# Reading a minibinder's interface with KaiB

A tyrosine on a loop is the only aromatic residue at this site on KaiB, a circadian clock protein from Pseudomonadota. All structures and outcomes here are computed, not measured.

Target: MTSDAAVPIPDPGRYKLCLFVTGSTPRSARAIENMQKICDENLHGRYDLEIIDVYENPEATRDLQIIATPTLVKILPEPLRRIIGDLSDKERVLAGLNLAPVGAAHNRSK

Starting 80-residue minibinder, the first running best: GMYLKLKLGYSMLIRYDEKLGLAWVEIYKGDEDEPEAYMFIEIVINMSEEEFLDDIEFTDEEQKEVFLEVYKFLKKEFGN

In silico complex, binder last:
């Protein structure tokens, strides 16, 4: 009898996420609040979400090659992935975080 | 900055900040006081049209059409 190695349930540890915004504006605040809600509802406390304002940290913006804001970057678990533009689409965000059944996310690192 | 009208009632403002070392556009819908999006020129002009359209999540087809107009303008004016 051969035993198939069960595919391990992914154990990503904690998600490390960065949300890039430009300026401390009402739109930025709503994007932050919405992202916090998505993460709370789907990651159950297993995440660290850092907010990066381009005006305060242009170096991070260049280092991660940010095309536009708002942008969510998943740094961990690897691979690095970006979700750029409208972050209100929960299914797209979850796919980019590798939580949806079908999640071919485009990888644009360097 | 340089101001330009776009289709469908949008507009864009080209900005540069020498302290930040960044150049970007702010895209406005109608008469709204806040940009709907910011796009960083150096990065955008180095993308293909296919990459640009595939990588950005657009709110709707109207926004997609407008953001493509911005992409094409930036590529023409600042592209290699």
């Amino acid at each position: 009898m051969t035993s198939d190695a069960a595919v391990p349930i992914p154990d990503p540890g904690r998600y490390k996420l960065c949300l890039f915004v430009t300026g401390s504006t009402p739109r930025s605040a709503r994007a932050i609040e919405n992202m916090q809600k998505i993460c709370d509802e789907n990651l159950h406390g297993r995440y660290d979400l850092e907010i990066i304002d381009v005006y305060e940290n242009p170096e991070a913006t260049r280092d991660l090659q940010i095309i536009a804001t708002p942008t969510l970057v998943k740094i961990l678990p690897e691979p690095l992935r970006r979700i750029i533009g409208d972050l209100s689409d929960k299914e797209r965000v979850l796919a980019g975080l590798n939580l949806a059944p079908v999640g071919a996310a485009h990888n644009r690192s360097k | 900055g340089m101001y330009l009208k776009l289709k469908l009632g949008y507009s864009m403002l080209i900005r540069y900040d020498e302290k930040l070392g960044l150049a970007w556009v702010e895209i406005y819908k109608g008469d709204e006081d806040e940009p709907e999006a910011y796009m960083f020129i150096e990065i955008v002009i180095n993308m293909s049209e296919e990459e640009f359209l595939d990588d950005i999540e657009f709110t709707d087809e109207e926004q997609k059409e407008v953001f493509l107009e911005v992409y094409k303008f930036l590529k023409k004016e600042f592209g290699n």

Target residues are introduced with "KaiB"; all others are the binder's.

## Y38D/M39Q/D54E

Strand residue Y38 rests against KaiB T22 and pairs its backbone with KaiB T69. M39 and helical D54 only graze the target. Is this mutant predicted to bind more tightly than the running best?

Result: No; predicted binding is far weaker. No reliable pose emerges, so the cause stays unclear.

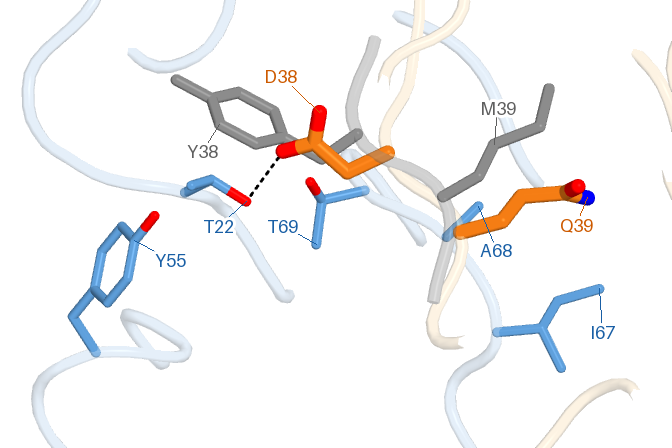
Y38D and M39Q near KaiB T22, I67 and T69, with old side chains gray, new ones orange and target residues blue. These views use one predicted model apiece and draw its polar contacts as dashes; the discussion ignores those that don't recur across predictions.

## E34D/Y38R/F40D

Loop residue E34 salt-bridges KaiB R27, and Y38 touches KaiB T22. Strand residue F40 lies against KaiB V54, I66, A68 and T69. Is this a predicted upgrade?

Result: No, a downgrade. The pose shifts, R38 keeps the tyrosine's contacts, and D34 loses the salt bridge. D40 retains only backbone pairing with KaiB I67, and its charge probably suits this largely nonpolar patch poorly.

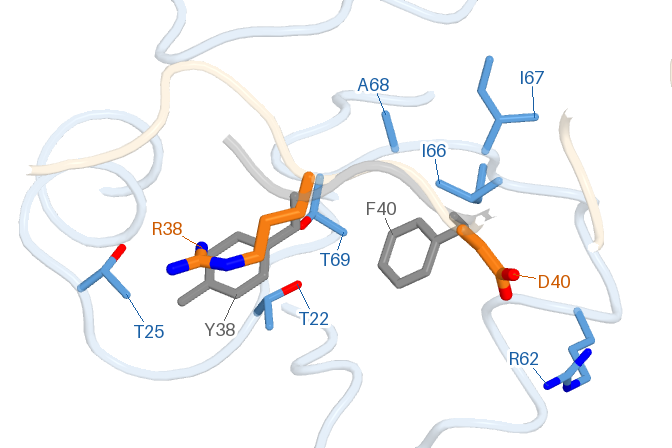
F40D and Y38R near KaiB T22, I67 and T69.

## E32N/F40Y/D55K

Loop residue E32 salt-bridges KaiB R27, F40 covers the nonpolar patch, and helical D55 brushes KaiB I67. Going by the prediction, would I regret ordering this mutant?

Result: Probably; modelled binding gets much worse, with no dependable pose. Losing the charge pair or adding a hydroxyl to the ring could contribute.

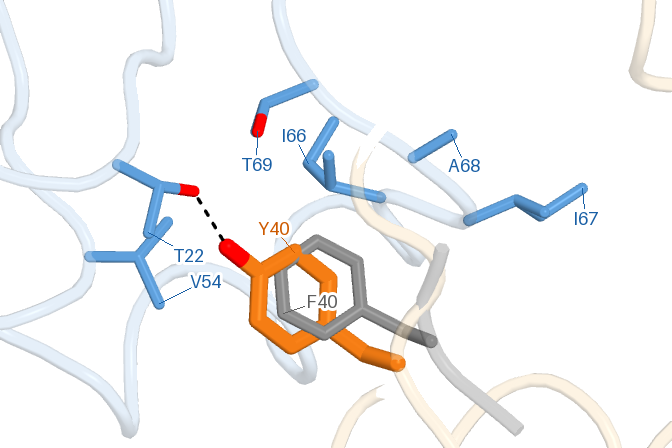
F40Y near KaiB V54, I67 and A68.

## E36I/Y38R/I43V

Strand residue E36 skims KaiB R27, Y38 touches KaiB T22, and helical I43 meets KaiB Q65, I66 and I67. Is the predicted effect on affinity positive, negative or null?

Result: Positive, most likely, and large; this becomes the running best. I36 leans on KaiB R27, R38 preserves the old contacts, and V43 adds KaiB T61 and R62. The pose shifts, bringing V44, F52 and I56 onto KaiB I67. Better burial of that isoleucine may explain the gain, though no single mutation can claim it.

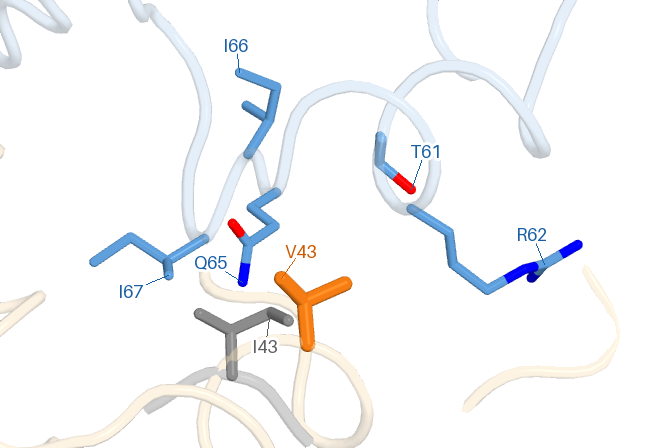
I43V near KaiB T61, R62 and I67.

## A37G/F40L/E61S

Strand residue A37 grazes KaiB T69 and P70, and helical E61 grazes KaiB R92. F40 now spans KaiB V54, T61, I67, A68 and T69. Is tighter binding expected?

Result: No; it is predicted to be far weaker. L40 keeps its backbone pairing but packs only against KaiB T61, suggesting that leucine cannot cover what the ring does. Glycine may also loosen the strand.

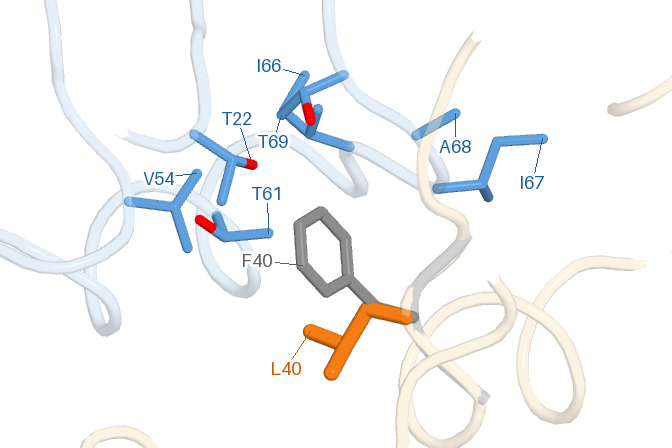
F40L near KaiB V54, T61 and I67.

## L20W/R38K/F40N

Loop residue L20 touches KaiB Y55, R38 touches KaiB T22, and F40 fills its patch. Do the predictions make this an upgrade?

Result: No, a steep downgrade. W20 and K38 preserve their predecessors' contacts, while N40 keeps only backbone pairing. The small polar amide is the likeliest culprit.

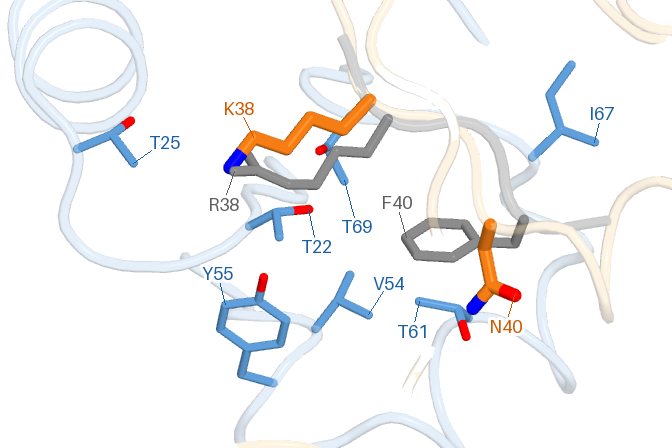
F40N and R38K near KaiB T22, V54 and I67.

## K19Q/M39L/D55W

Loop residue K19 has no steady partner. M39 skims KaiB I67 and A68, and D55 skims KaiB R82. Would I regret this order, judging by computed binding?

Result: Not really; predicted binding is about the same, and the running best stays. In a shifted pose, Q19 reaches KaiB Y55, L39 meets KaiB A68, and W55 spreads over KaiB Q65, I66, I67, R82 and I84. Losses may offset this, including the salt bridge from E42 to KaiB R62.

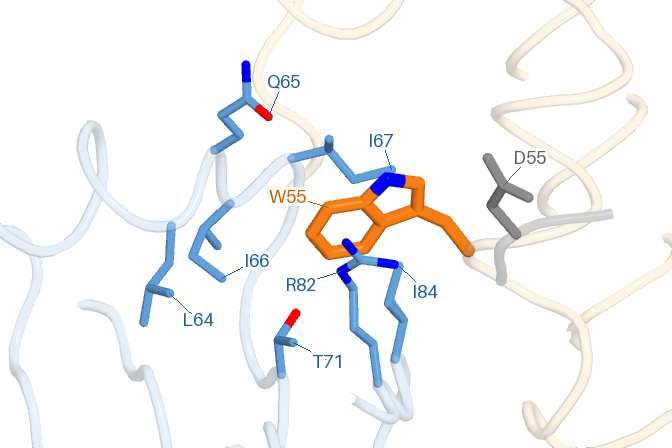
D55W near KaiB I67, R82 and I84, with the old binder overlaid on the new pose.

## E34I/F40L/F58Y

E34 hydrogen-bonds to KaiB T25 and salt-bridges KaiB R27. F40 occupies its patch, and loop residue F58 touches KaiB I84. Is the expected effect on affinity positive, negative or null?

Result: Strongly negative, most likely. The model finds no convincing pose. Isoleucine cannot replace the glutamate's polar bonds, and leucine may again underfill the patch.

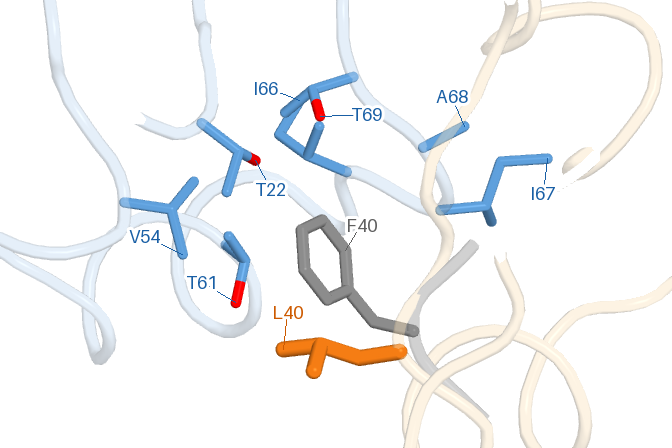
F40L near KaiB V54, I67 and A68, with the mutant overlaid on the earlier pose.

## E34D/I36E/F40D

E34 and I36 both engage KaiB R27, while F40 lies against KaiB V54 and I67. Should this mutant bind more tightly in the model?

Result: No; predicted binding is far weaker, with no trustworthy pose. E34D and F40D also featured in an earlier loss, and removing I36 may compound the damage.

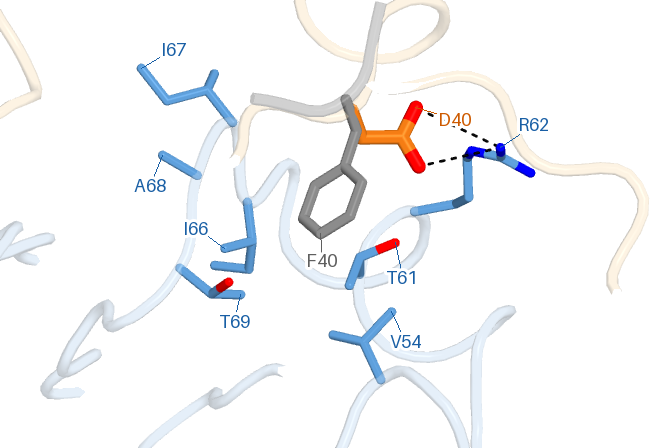
F40D near KaiB V54, T61 and I67.

## V43I/D55R/E61A

V43 contacts KaiB T61, R62, Q65, I66 and I67. D55 and E61 brush KaiB R82 and R92, respectively. Is this a computed upgrade?

Result: No, more of a sidegrade, and it is not kept. I43 holds the valine's contacts except KaiB R62, and A61 has no steady partner. R55 hydrogen-bonds to the backbone of KaiB Q65 but sits near the like-charged KaiB R82, so gains and costs may cancel.

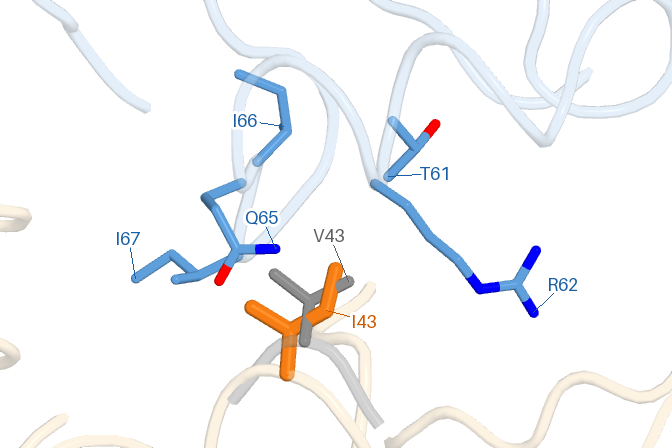
V43I near KaiB R62, Q65 and I67.

## E34A/I36A/E57D

E34 and I36 flank KaiB R27. Loop residue E57 pairs its backbone with KaiB R82 and I84. On predicted binding, is this an order I'd regret?

Result: Probably; modelled binding gets worse. D57 keeps its pairing and adds a salt bridge to KaiB R81. Both alanines largely let go of KaiB R27, which probably outweighs that gain.

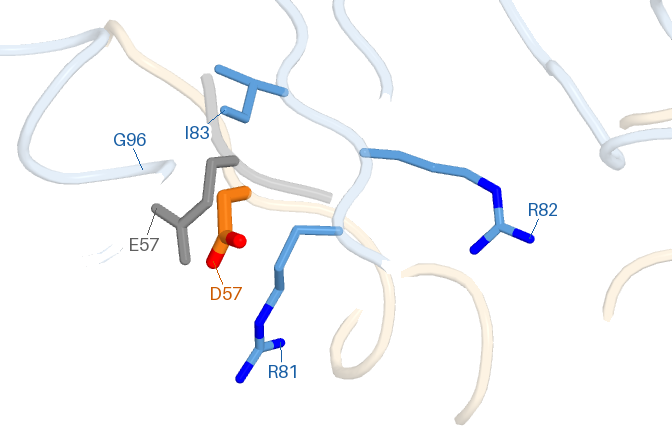
E57D near KaiB R81, R82 and I83.

## K19L/D55W/F58Y

K19 lacks a stable contact, D55 grazes KaiB R82, and F58 rests on KaiB I84. Would you rate the predicted affinity change positive, negative or null?

Result: Negative, most likely. L19 reaches KaiB Y55, W55 again packs broadly, and Y58 trades KaiB I84 for KaiB R81 and G96. E42 again loses its salt bridge. Since D55W also appears in a neutral mutant, the difference may lie in its companions.

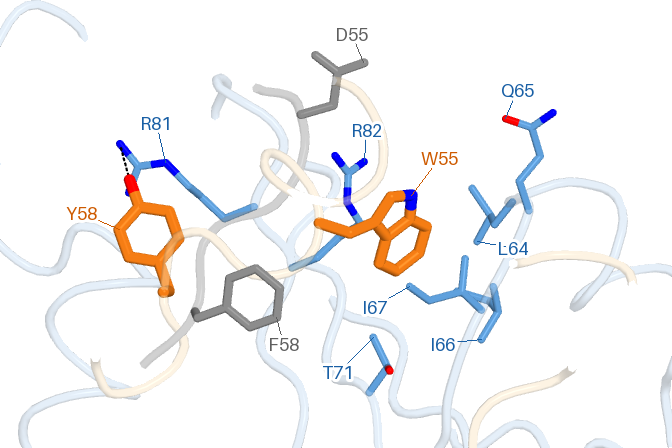
D55W and F58Y near KaiB I67, R81 and R82, with the old binder overlaid on the new pose.

## K19E/L22I/K72N

Loop residue K19, strand residue L22 and helical K72 all lack steady target contacts. Is binding predicted to tighten?

Result: Yes, predicted binding is tighter, making this the running best. E19 and nearby D17 settle against KaiB Y55, I22 brushes KaiB V54, and N72 has no steady partner. Q19 and L19 also reach that tyrosine without a gain, so the contacts alone don't explain the improvement.

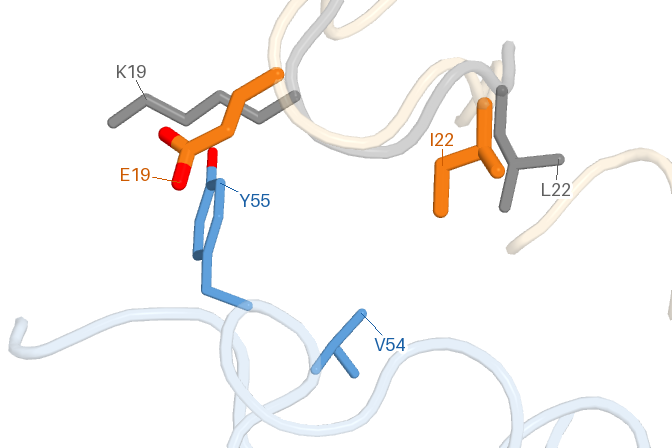
K19E and L22I near KaiB V54 and Y55.

## E19K/L20R/F40Y

E19 touches KaiB Y55, L20 nestles among KaiB V54, Y55 and P58, and F40 covers its patch. Is an upgrade expected?

Result: No, a large predicted downgrade. K19 and D17 leave KaiB Y55, while R20 bonds to its backbone but loses KaiB V54 and P58. Y40 hydrogen-bonds to KaiB T22 yet stops packing against KaiB T61 and I67. The new hydrogen bonds apparently cannot repay the lost contacts.

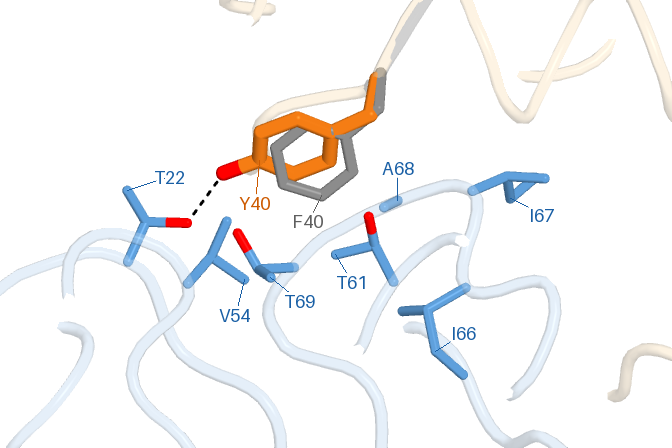
F40Y near KaiB T22, T61 and I67.

## E19D/E32A/A37F

E19 rests on KaiB Y55, E32 salt-bridges KaiB R27, and A37 skims KaiB T69 and P70. Would the computed binding make me regret ordering this?

Result: Probably; predicted binding gets much worse, and no credible pose appears. Alanine cannot form the salt bridge, and a ring at position 37 may crowd the strand pairing.

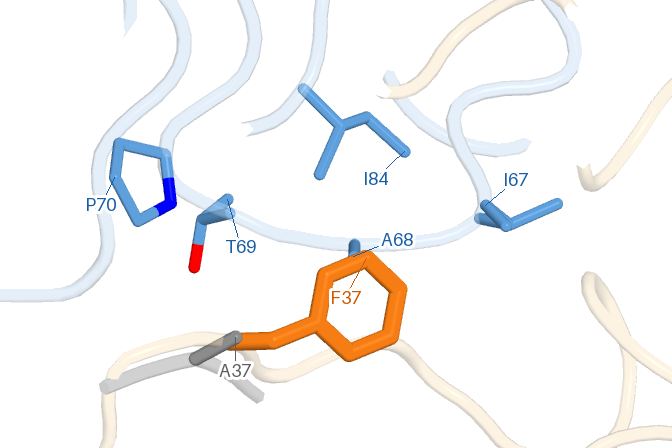
A37F near KaiB T69 and P70, with the mutant overlaid on the earlier pose.

## E42H/I56D/F58V

Helical E42 salt-bridges KaiB R62. Loop residue I56 touches KaiB I67 and I84, and F58 also meets KaiB I84. Is the modelled effect on affinity positive, negative or null?

Result: Negative, most likely, and large. H42 swaps the salt bridge for a hydrogen bond to KaiB T61. D56 only grazes KaiB I84, and V58 leaves it, bonding through its backbone to KaiB R92. Uncovering the target's isoleucines is a plausible cost.

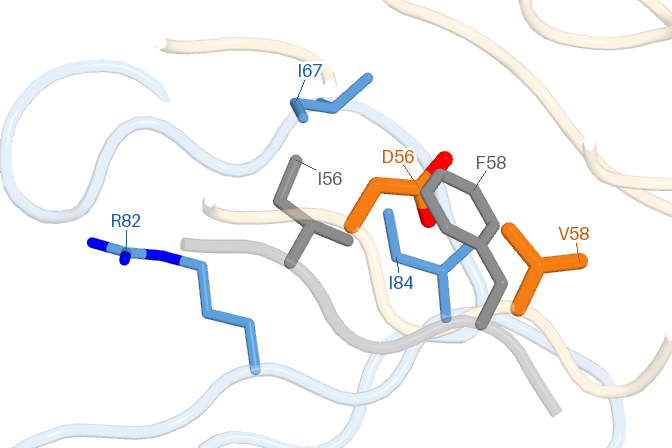
F58V and I56D near KaiB I67, R82 and I84.

## What KaiB wants from a binder

The overall best carries E36I/Y38R/I43V and K19E/L22I/K72N. It is predicted to bind far better than the start, with a confidently modelled interface.

Final design: GMYLKLKLGYSMLIRYDEELGIAWVEIYKGDEDEPIARMFIEVVINMSEEEFLDDIEFTDEEQKEVFLEVYNFLKKEFGN

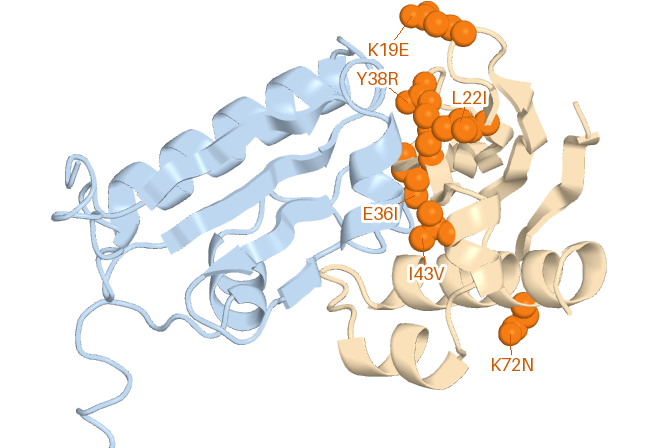
The final complex, with KaiB pale blue, the binder pale orange and side chains differing from the start as orange spheres.

The predictions favor backbone pairing from positions 38 and 40 to KaiB T69 and I67, and from 57 and 59 to KaiB R82 and I84. They favor phenylalanine at 40: every mutant replacing it fares worse, although none changes it alone. Nonpolar V43, V44, M47, F52, I56 and F58 cover KaiB I67 and I84.

Around that core, the predictions favor glutamates at 32 and 34 and isoleucine at 36 for KaiB R27, glutamate at 42 for KaiB R62, and D17, E19, L20 and W24 around KaiB Y55. They argue against shortening those glutamates, putting polar groups on the nonpolar patches, or adding bulk at 55 merely to gain contacts.